# Designing a minibinder against a GST N-terminal domain-containing protein

The target was a GST N-terminal domain-containing protein from Pseudomonadota.

Target sequence, possibly a single domain: MSAQARIPVYLKRTCPYCLKLRIFLTEAGIADRFDFTVFSEGDDTHKALRARMEQAGQKPSFPAAELEPGRLATGSDDLISHFAREAGVDPSSLPLLNYYIQGVFPRHVEMHQELKKLKGA

Starting binder sequence: SAKELEEALYAFQQAILKFVLEFREKNKGKKGNKKEQEEEIEKVFREFFSSLSEEEKKAFEALMFQQ

Predicted complex (target, then binder):
């Protein structure tokens, strides 16, 4: 009974918002509290997660974390704020997260959007 | 090319996560001024980038060196 179950977190492969969350959890030193599932656009895992969210009346969005059994919380900034409070960590004090957000993330989003265009052509 | 771009973006993601772990281990508990931390981060990025395959380097050039 004393073993803590890991929190399921669902990440879309190549998504900048998912990477932002994962960088935070890693730099804050709490990544081992989570069970990461990385899925590809359109694979069986992605389809199952979308169906699960839609049945619950939610718009599918990633990253997602199962904060309560059967309920997926979404929003990368909301999740970062939530876990930061629980861990007693100030995200603004994390130099690698802030370097990514300020210097890399905008360009990463552009490349992600280019990928979507290539797949949608 | 969509597949090549997707694999490059995924490799970039994995490289960043590995870098974050290594930087945290090196600098855990250290107190330094912000400028020194930024210089160390840039140095580690350069060293890590030099270890990447040519495909990974091409994916990173627009992301890492646009400044």
């Amino acid at each position: 009974m004393s073993a803590q179950a890991r929190i399921p977190v669902y990440l879309k492969r190549t998504c900048p918002y998912c990477l932002k969350l994962r960088i935070f959890l890693t730099e804050a030193g709490i990544a081992d509290r989570f069970d990461f599932t990385v899925f590809s656009e359109g694979d069986d895992t992605h389809k199952a997660l979308r169906a699960r969210m839609e049945q619950a009346g939610q718009k599918p969005s990633f990253p997602a974390a199962e904060l309560e059994p059967g309920r997926l919380a979404t929003g990368s900034d909301d999740l970062i704020s939530h876990f930061a409070r629980e861990a007693g960590v100030d995200p603004s004090s994390l130099p690698l997260l802030n370097y990514y957000i300020q210097g890399v993330f905008p360009r990463h989003v552009e490349m992600h959007q280019e990928l979507k265009k290539l797949k949608g052509a | 090319s969509a597949k090549e771009l997707e694999e490059a973006l995924y490799a970039f993601q994995q490289a960043i996560l590995k870098f974050v772990l290594e930087f945290r281990e090196k600098n855990k508990g250290k107190k330094g001024n912000k400028k020194e931390q930024e210089e160390e981060i840039e140095k580690v990025f350069r060293e890590f980038f030099s270890s990447l395959s040519e495909e990974e380097k091409k994916a990173f050039e627009a992301l890492m060196f646009q400044q």

All structures and binding effects here were model predictions, and experiments might show something different.

## 1. A2E, F23I and M64Y

In the starting binder, Ala2 touched target Leu118 and Phe23 touched target Leu96, while Met64 had no lasting contact. The mutant came out behind in the prediction and was dropped. It could not be placed reliably on the target, leaving the cause open.

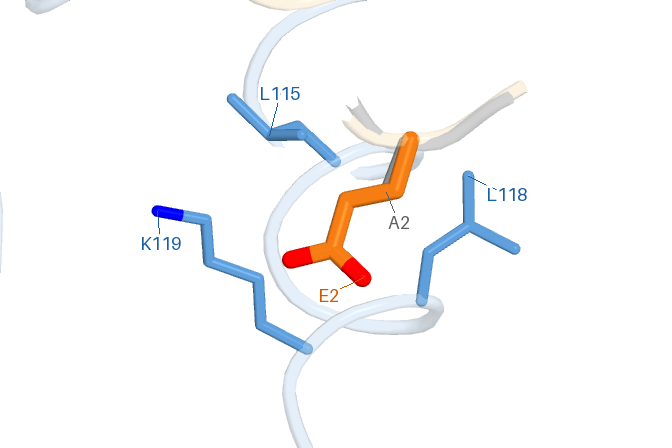
A2E, with the old side chain in gray, the new one in orange, and target Leu115, Leu118 and Lys119 in blue. Throughout, dashed lines are the polar contacts of just the one model drawn; a bond that most other predictions lack is treated as absent in the text.

## 2. E7N, Y10R and Q37L

Binder Glu7 formed a salt bridge with target Arg13, and binder Tyr10 lay against the same arginine; Gln37 had no regular target partner. The combination was computed to be unfavorable. Its pose was uncertain, but removing an acid and adding a positive charge beside an arginine may have hurt.

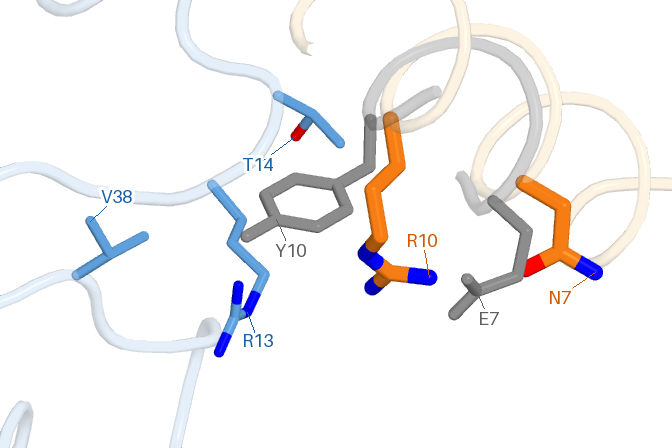
Y10R and E7N near target Arg13, Thr14 and Val38.

## 3. E7Y and Q66S

This mutant replaced Glu7, the partner of target Arg13, and Gln66, a loop residue that grazed target Arg107. In the prediction it fell behind the parent sequence. No dependable pose emerged, although loss of the Glu7 charge was a plausible cause.

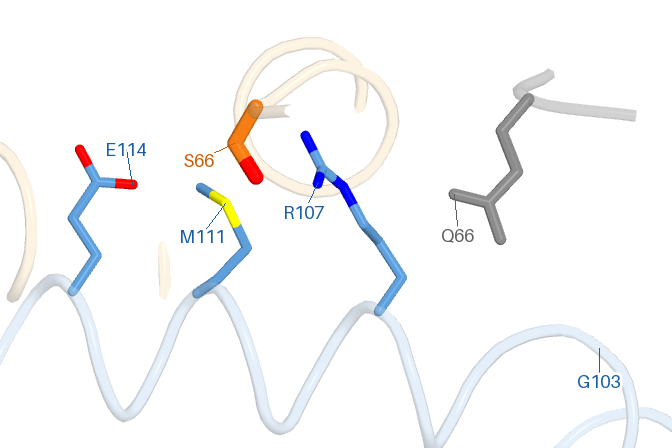
Q66S, overlaid on the parent's pose, with target Gly103, Arg107, Met111 and Glu114.

## 4. Y10A, I16V and R24H

Along the binder's first helix, Tyr10 met target Arg13, Ile16 met target Ile23, and Arg24 met target Glu27 and Gly29. The computed effect was unfavorable. The new contacts could not be trusted, but all three side chains were shorter and perhaps no longer reached their partners.

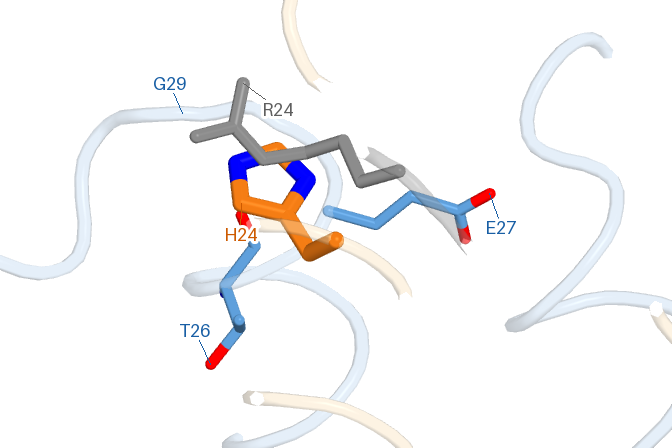
R24H beside target Thr26, Glu27 and Gly29.

## 5. Y10K

Only binder Tyr10, which rested on target Arg13, changed here. Lysine came out behind in the prediction, without a well-defined pose. Aromatic rings stack well on arginine, and losing that ring could also account for the mutants carrying Y10R and Y10A. Charge repulsion may have added to the cost.

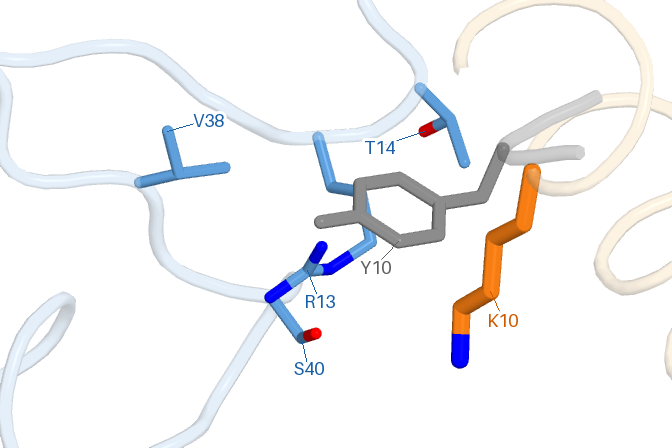
Y10K with target Arg13, Thr14, Val38 and Ser40.

## 6. E6F, E7L and L9Y

Binder Glu6 made salt bridges to target Arg13 and Lys119 and touched Leu115. Binder Glu7 also paired with target Arg13, and binder Leu9 lay against target Met111. This set was computed to be strongly unfavorable, so the starting binder remained the parent sequence. The placement was unreliable, but swapping acids for hydrophobic residues beside a basic patch probably contributed.

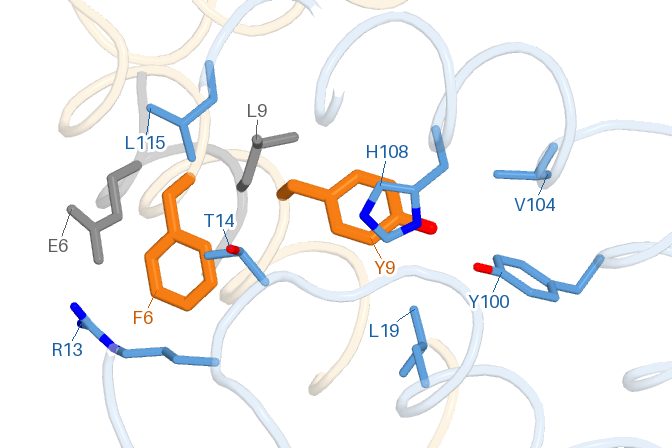
L9Y and E6F, overlaid on the parent's pose, with target residues including Arg13, Thr14, His108 and Leu115.

## 7. A8I and M64I

Neither Ala8 in the binder's first helix nor Met64 in its third engaged the target consistently. The mutant came out ahead in the prediction and became the parent sequence.

Binder Ile64 settled against target Tyr99 and Val104, while Ile8 only brushed target Met111. Binder Phe12 and Ile16 also gained target Leu19, although Phe45 lost target Tyr99. Broader hydrophobic packing was the likely benefit, but neither mutation was tested alone.

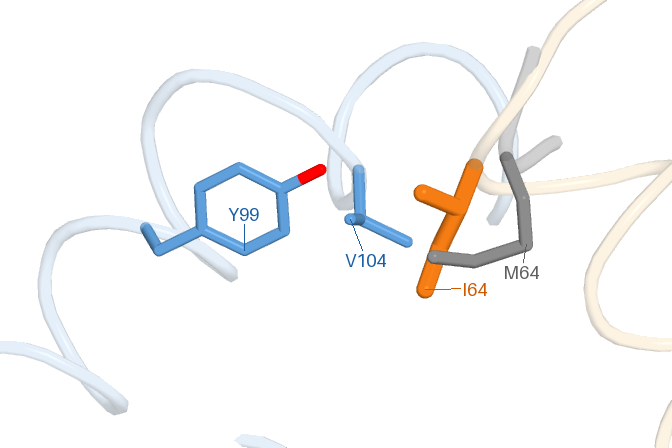
M64I beside target Tyr99 and Val104.

## 8. Q13L and L63M

Binder Gln13 hydrogen-bonded to the backbone of target Arg13 and touched Leu19; binder Leu63 sat against target Val104, His108 and Met111. The pair was computed to be unfavorable and was not kept. Both new side chains retained their packing partners, but leucine's side chain could not make the hydrogen bond. That may have mattered, as may the lost salt bridge between binder Glu6 and target Arg13.

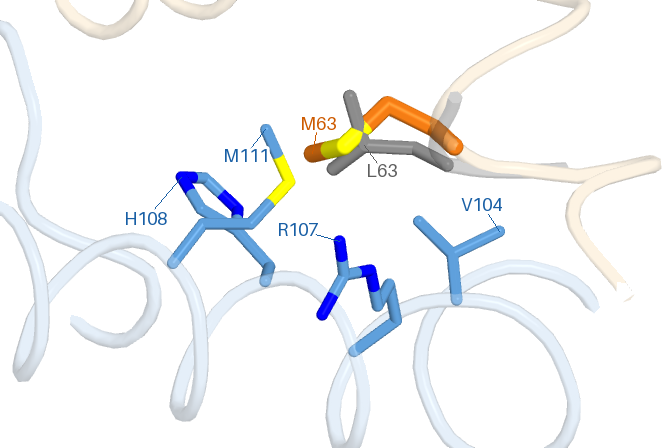
L63M with target Val104, Arg107, His108 and Met111.

## 9. A2Q, F23R and I41Y

Binder Ala2 contacted target Leu118, Phe23 contacted target Leu96, and Ile41, in the second helix, covered target Pro95 and Leu96. The prediction put this mutant far behind the parent sequence. Without a trustworthy pose, one could only suspect that a charged arginine and a bulky tyrosine suited this nonpolar patch poorly.

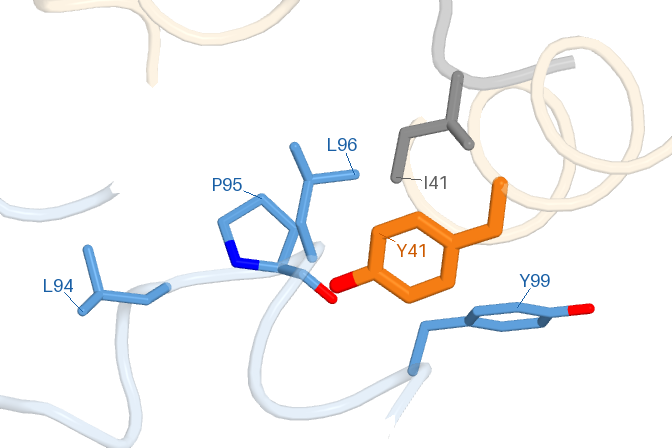
I41Y near target Leu94, Pro95, Leu96 and Tyr99.

## 10. G32L

Gly32 lay in a binder loop with no persistent target contact. Leucine was computed to be favorable and was carried forward. It found no target partner either, and binder Ala62 and Leu63 lost contact with target Arg107 and Val104, respectively. The contacts did not explain the gain; a less flexible loop was one possibility.

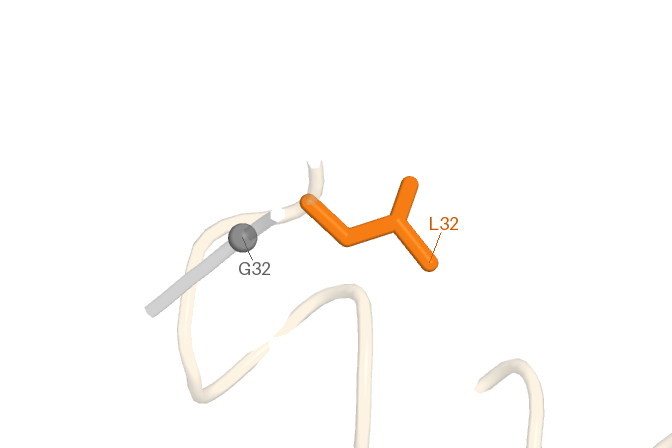
G32L, with no target residue close enough to draw.

## 11. F12W and Q13D

Binder Phe12 lay against target Leu19, Val104 and His108. In this parent, Gln13 hydrogen-bonded to the target backbone at Thr14 and Cys15 and touched Thr14 and Leu19. The mutant came out far behind in the prediction.

Binder Trp12 exchanged target Leu19 for Met111, Asp13 made only glancing contacts, and binder Glu6 and Glu7 lost their salt bridges to target Arg13. Charged aspartate, like the leucine tried earlier, lacked glutamine's hydrogen-bond donor, though the larger tryptophan may have shared the blame.

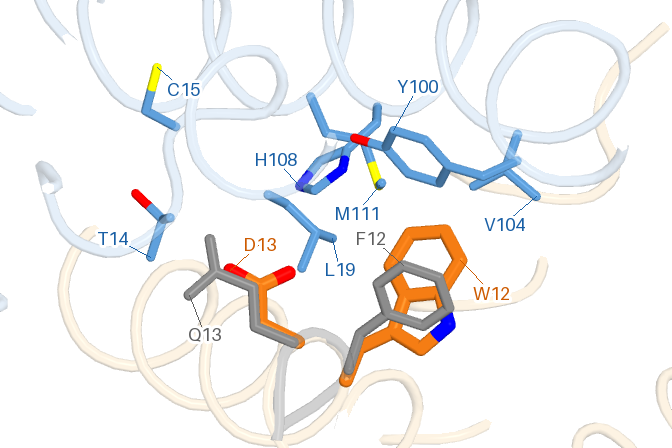
Q13D and F12W with target residues including Thr14, Cys15, Leu19, Val104 and His108.

## 12. F19R and F65L

Binder Phe19 leaned on target Leu96, whereas Phe65 had no stable target contact. Together the mutations were computed to be highly unfavorable. Neither new residue engaged the target, and binder Phe12 and Ile16 lost target Leu19. Despite some added packing on target Pro95 and Tyr99, removing an aromatic ring from beside Leu96 was probably costly.

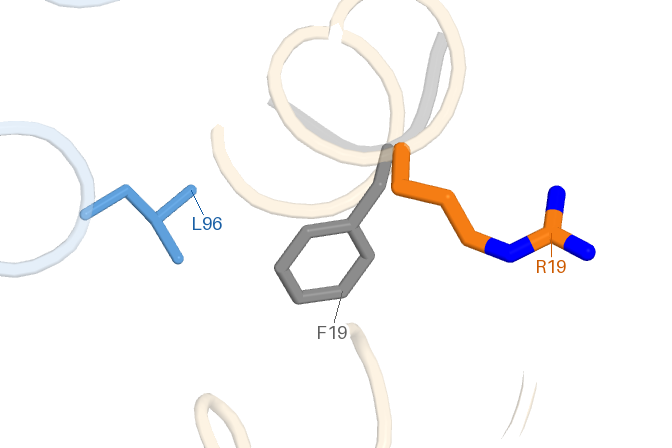
F19R near target Leu96.

## 13. A2V and F65D

Binder Ala2 touched target Leu118, and Phe65 again had no regular target partner. The predicted result fell far behind the parent sequence. Binder Val2 reached target Leu118 and Lys119 and Asp65 stayed unengaged, while Leu5 lost target Met111 and Glu114, and Glu6 lost its bridge to target Arg13. Both mutants lacking Phe65 fared badly, hinting that it supported the binder's own fold, although neither isolated it.

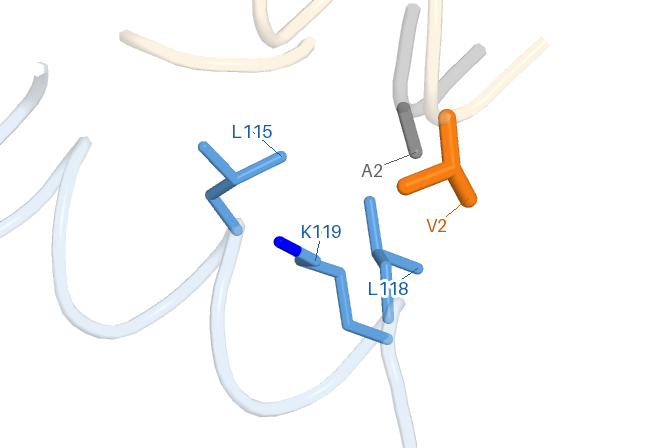
A2V beside target Leu115, Leu118 and Lys119.

## 14. E6D, I16F and L17I

Binder Glu6 bridged target Arg13 and Lys119 and touched Leu115. Binder Ile16 and Leu17 both met target Leu19 and Ile23, with Leu17 also reaching target Arg22. The mutant was computed to be favorable, and all three mutations entered the parent sequence.

Binder Phe16 left target Leu19, kept Ile23 and extended to Tyr99 and Tyr100. Binder Asp6 kept the bridge to target Arg13, though not Lys119, and added Thr14. Binder Ile17 held the same partners as before, while Glu7 lost its salt bridge. The new aromatic packing was an attractive explanation, but the credit could not be divided.

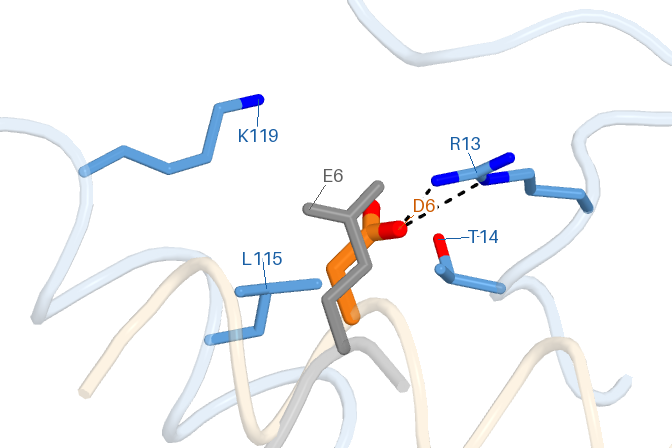
E6D with target Arg13, Thr14, Leu115 and Lys119.

## 15. L63P

Leu63, in the binder's third helix, nestled against target Val104, His108 and Met111. Proline came out far behind in the prediction and was discarded. It made no lasting target contact, and binder Phe16 lost target Tyr99. Proline probably both vacated a hydrophobic site and distorted the helix, since it lacked a backbone amide hydrogen.

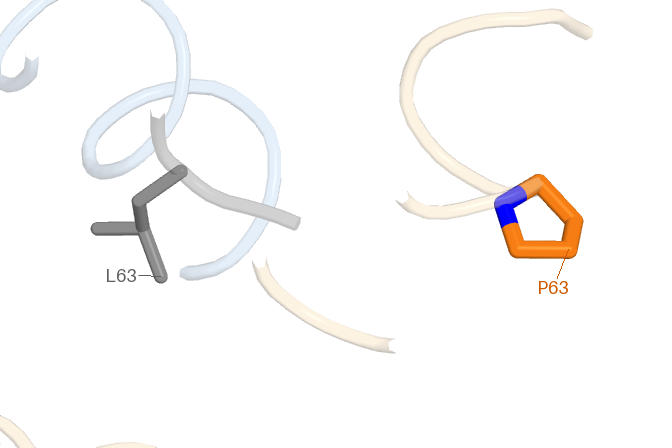
L63P, with the parent binder overlaid on the new pose and no target residue close enough to draw.

## 16. E22L and F45L

Neither binder Glu22 nor Phe45 held a consistent target contact in the parent sequence. The prediction placed the mutant ahead, and both mutations were kept. Leu22 remained without a partner and Leu45 just grazed target Tyr99, but binder Ile41 regained that tyrosine and Ala62 reached target Met111. The benefit may have been indirect, through the seating of nearby residues.

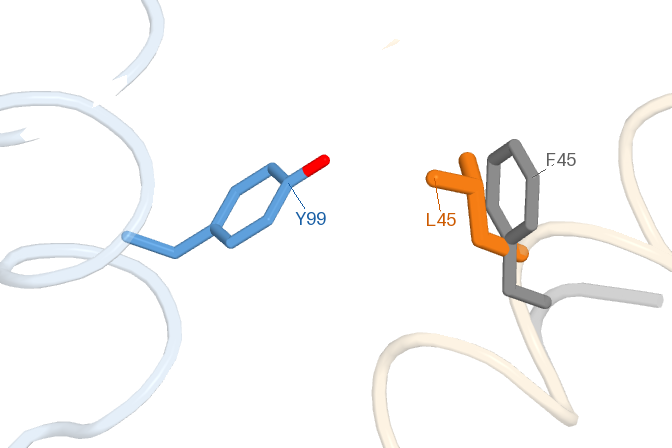
F45L near target Tyr99.

## The final design and what the target wanted

Mutant 16 was the best overall, coming out far ahead of the start in the prediction, with a confidently modelled interface. It carried E6D, A8I, I16F, L17I, E22L, G32L, F45L and M64I.

Final binder sequence: SAKELDEILYAFQQAFIKFVLLFREKNKGKKLNKKEQEEEIEKVLREFFSSLSEEEKKAFEALIFQQ

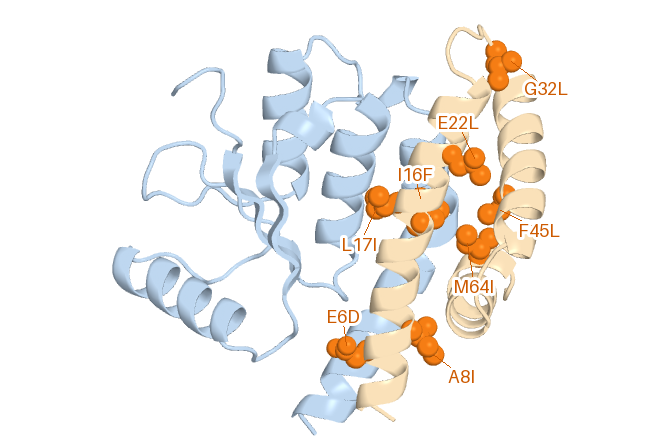
The final complex, with the target in pale blue, the binder in pale orange and side chains that differed from the start as orange spheres.

The predictions favored a broad hydrophobic face. At its center, binder Phe12 met target Leu19 and Val104, binder Phe16 met target Ile23, Tyr99 and Tyr100, and aliphatic Ile17 met target Leu19, Arg22 and Ile23. Nonpolar binder residues Phe19, Val20, Phe23 and Ile41 surrounded target Leu96, while binder leucines 5, 9 and 63 covered target Met111.

Around target Arg13, they favored more specific chemistry from the binder: an acid at position 6, which also paired with target Lys119 in the final model, an aromatic ring at 10, and a glutamine at 13 to hydrogen-bond with the target backbone.

Single mutations argued against lysine at binder position 10 and proline at 63. Less directly, the predictions for combined mutations disfavored removing the acids at 6 and 7, putting arginine at 19 or 23, and replacing Gln13 or Phe65.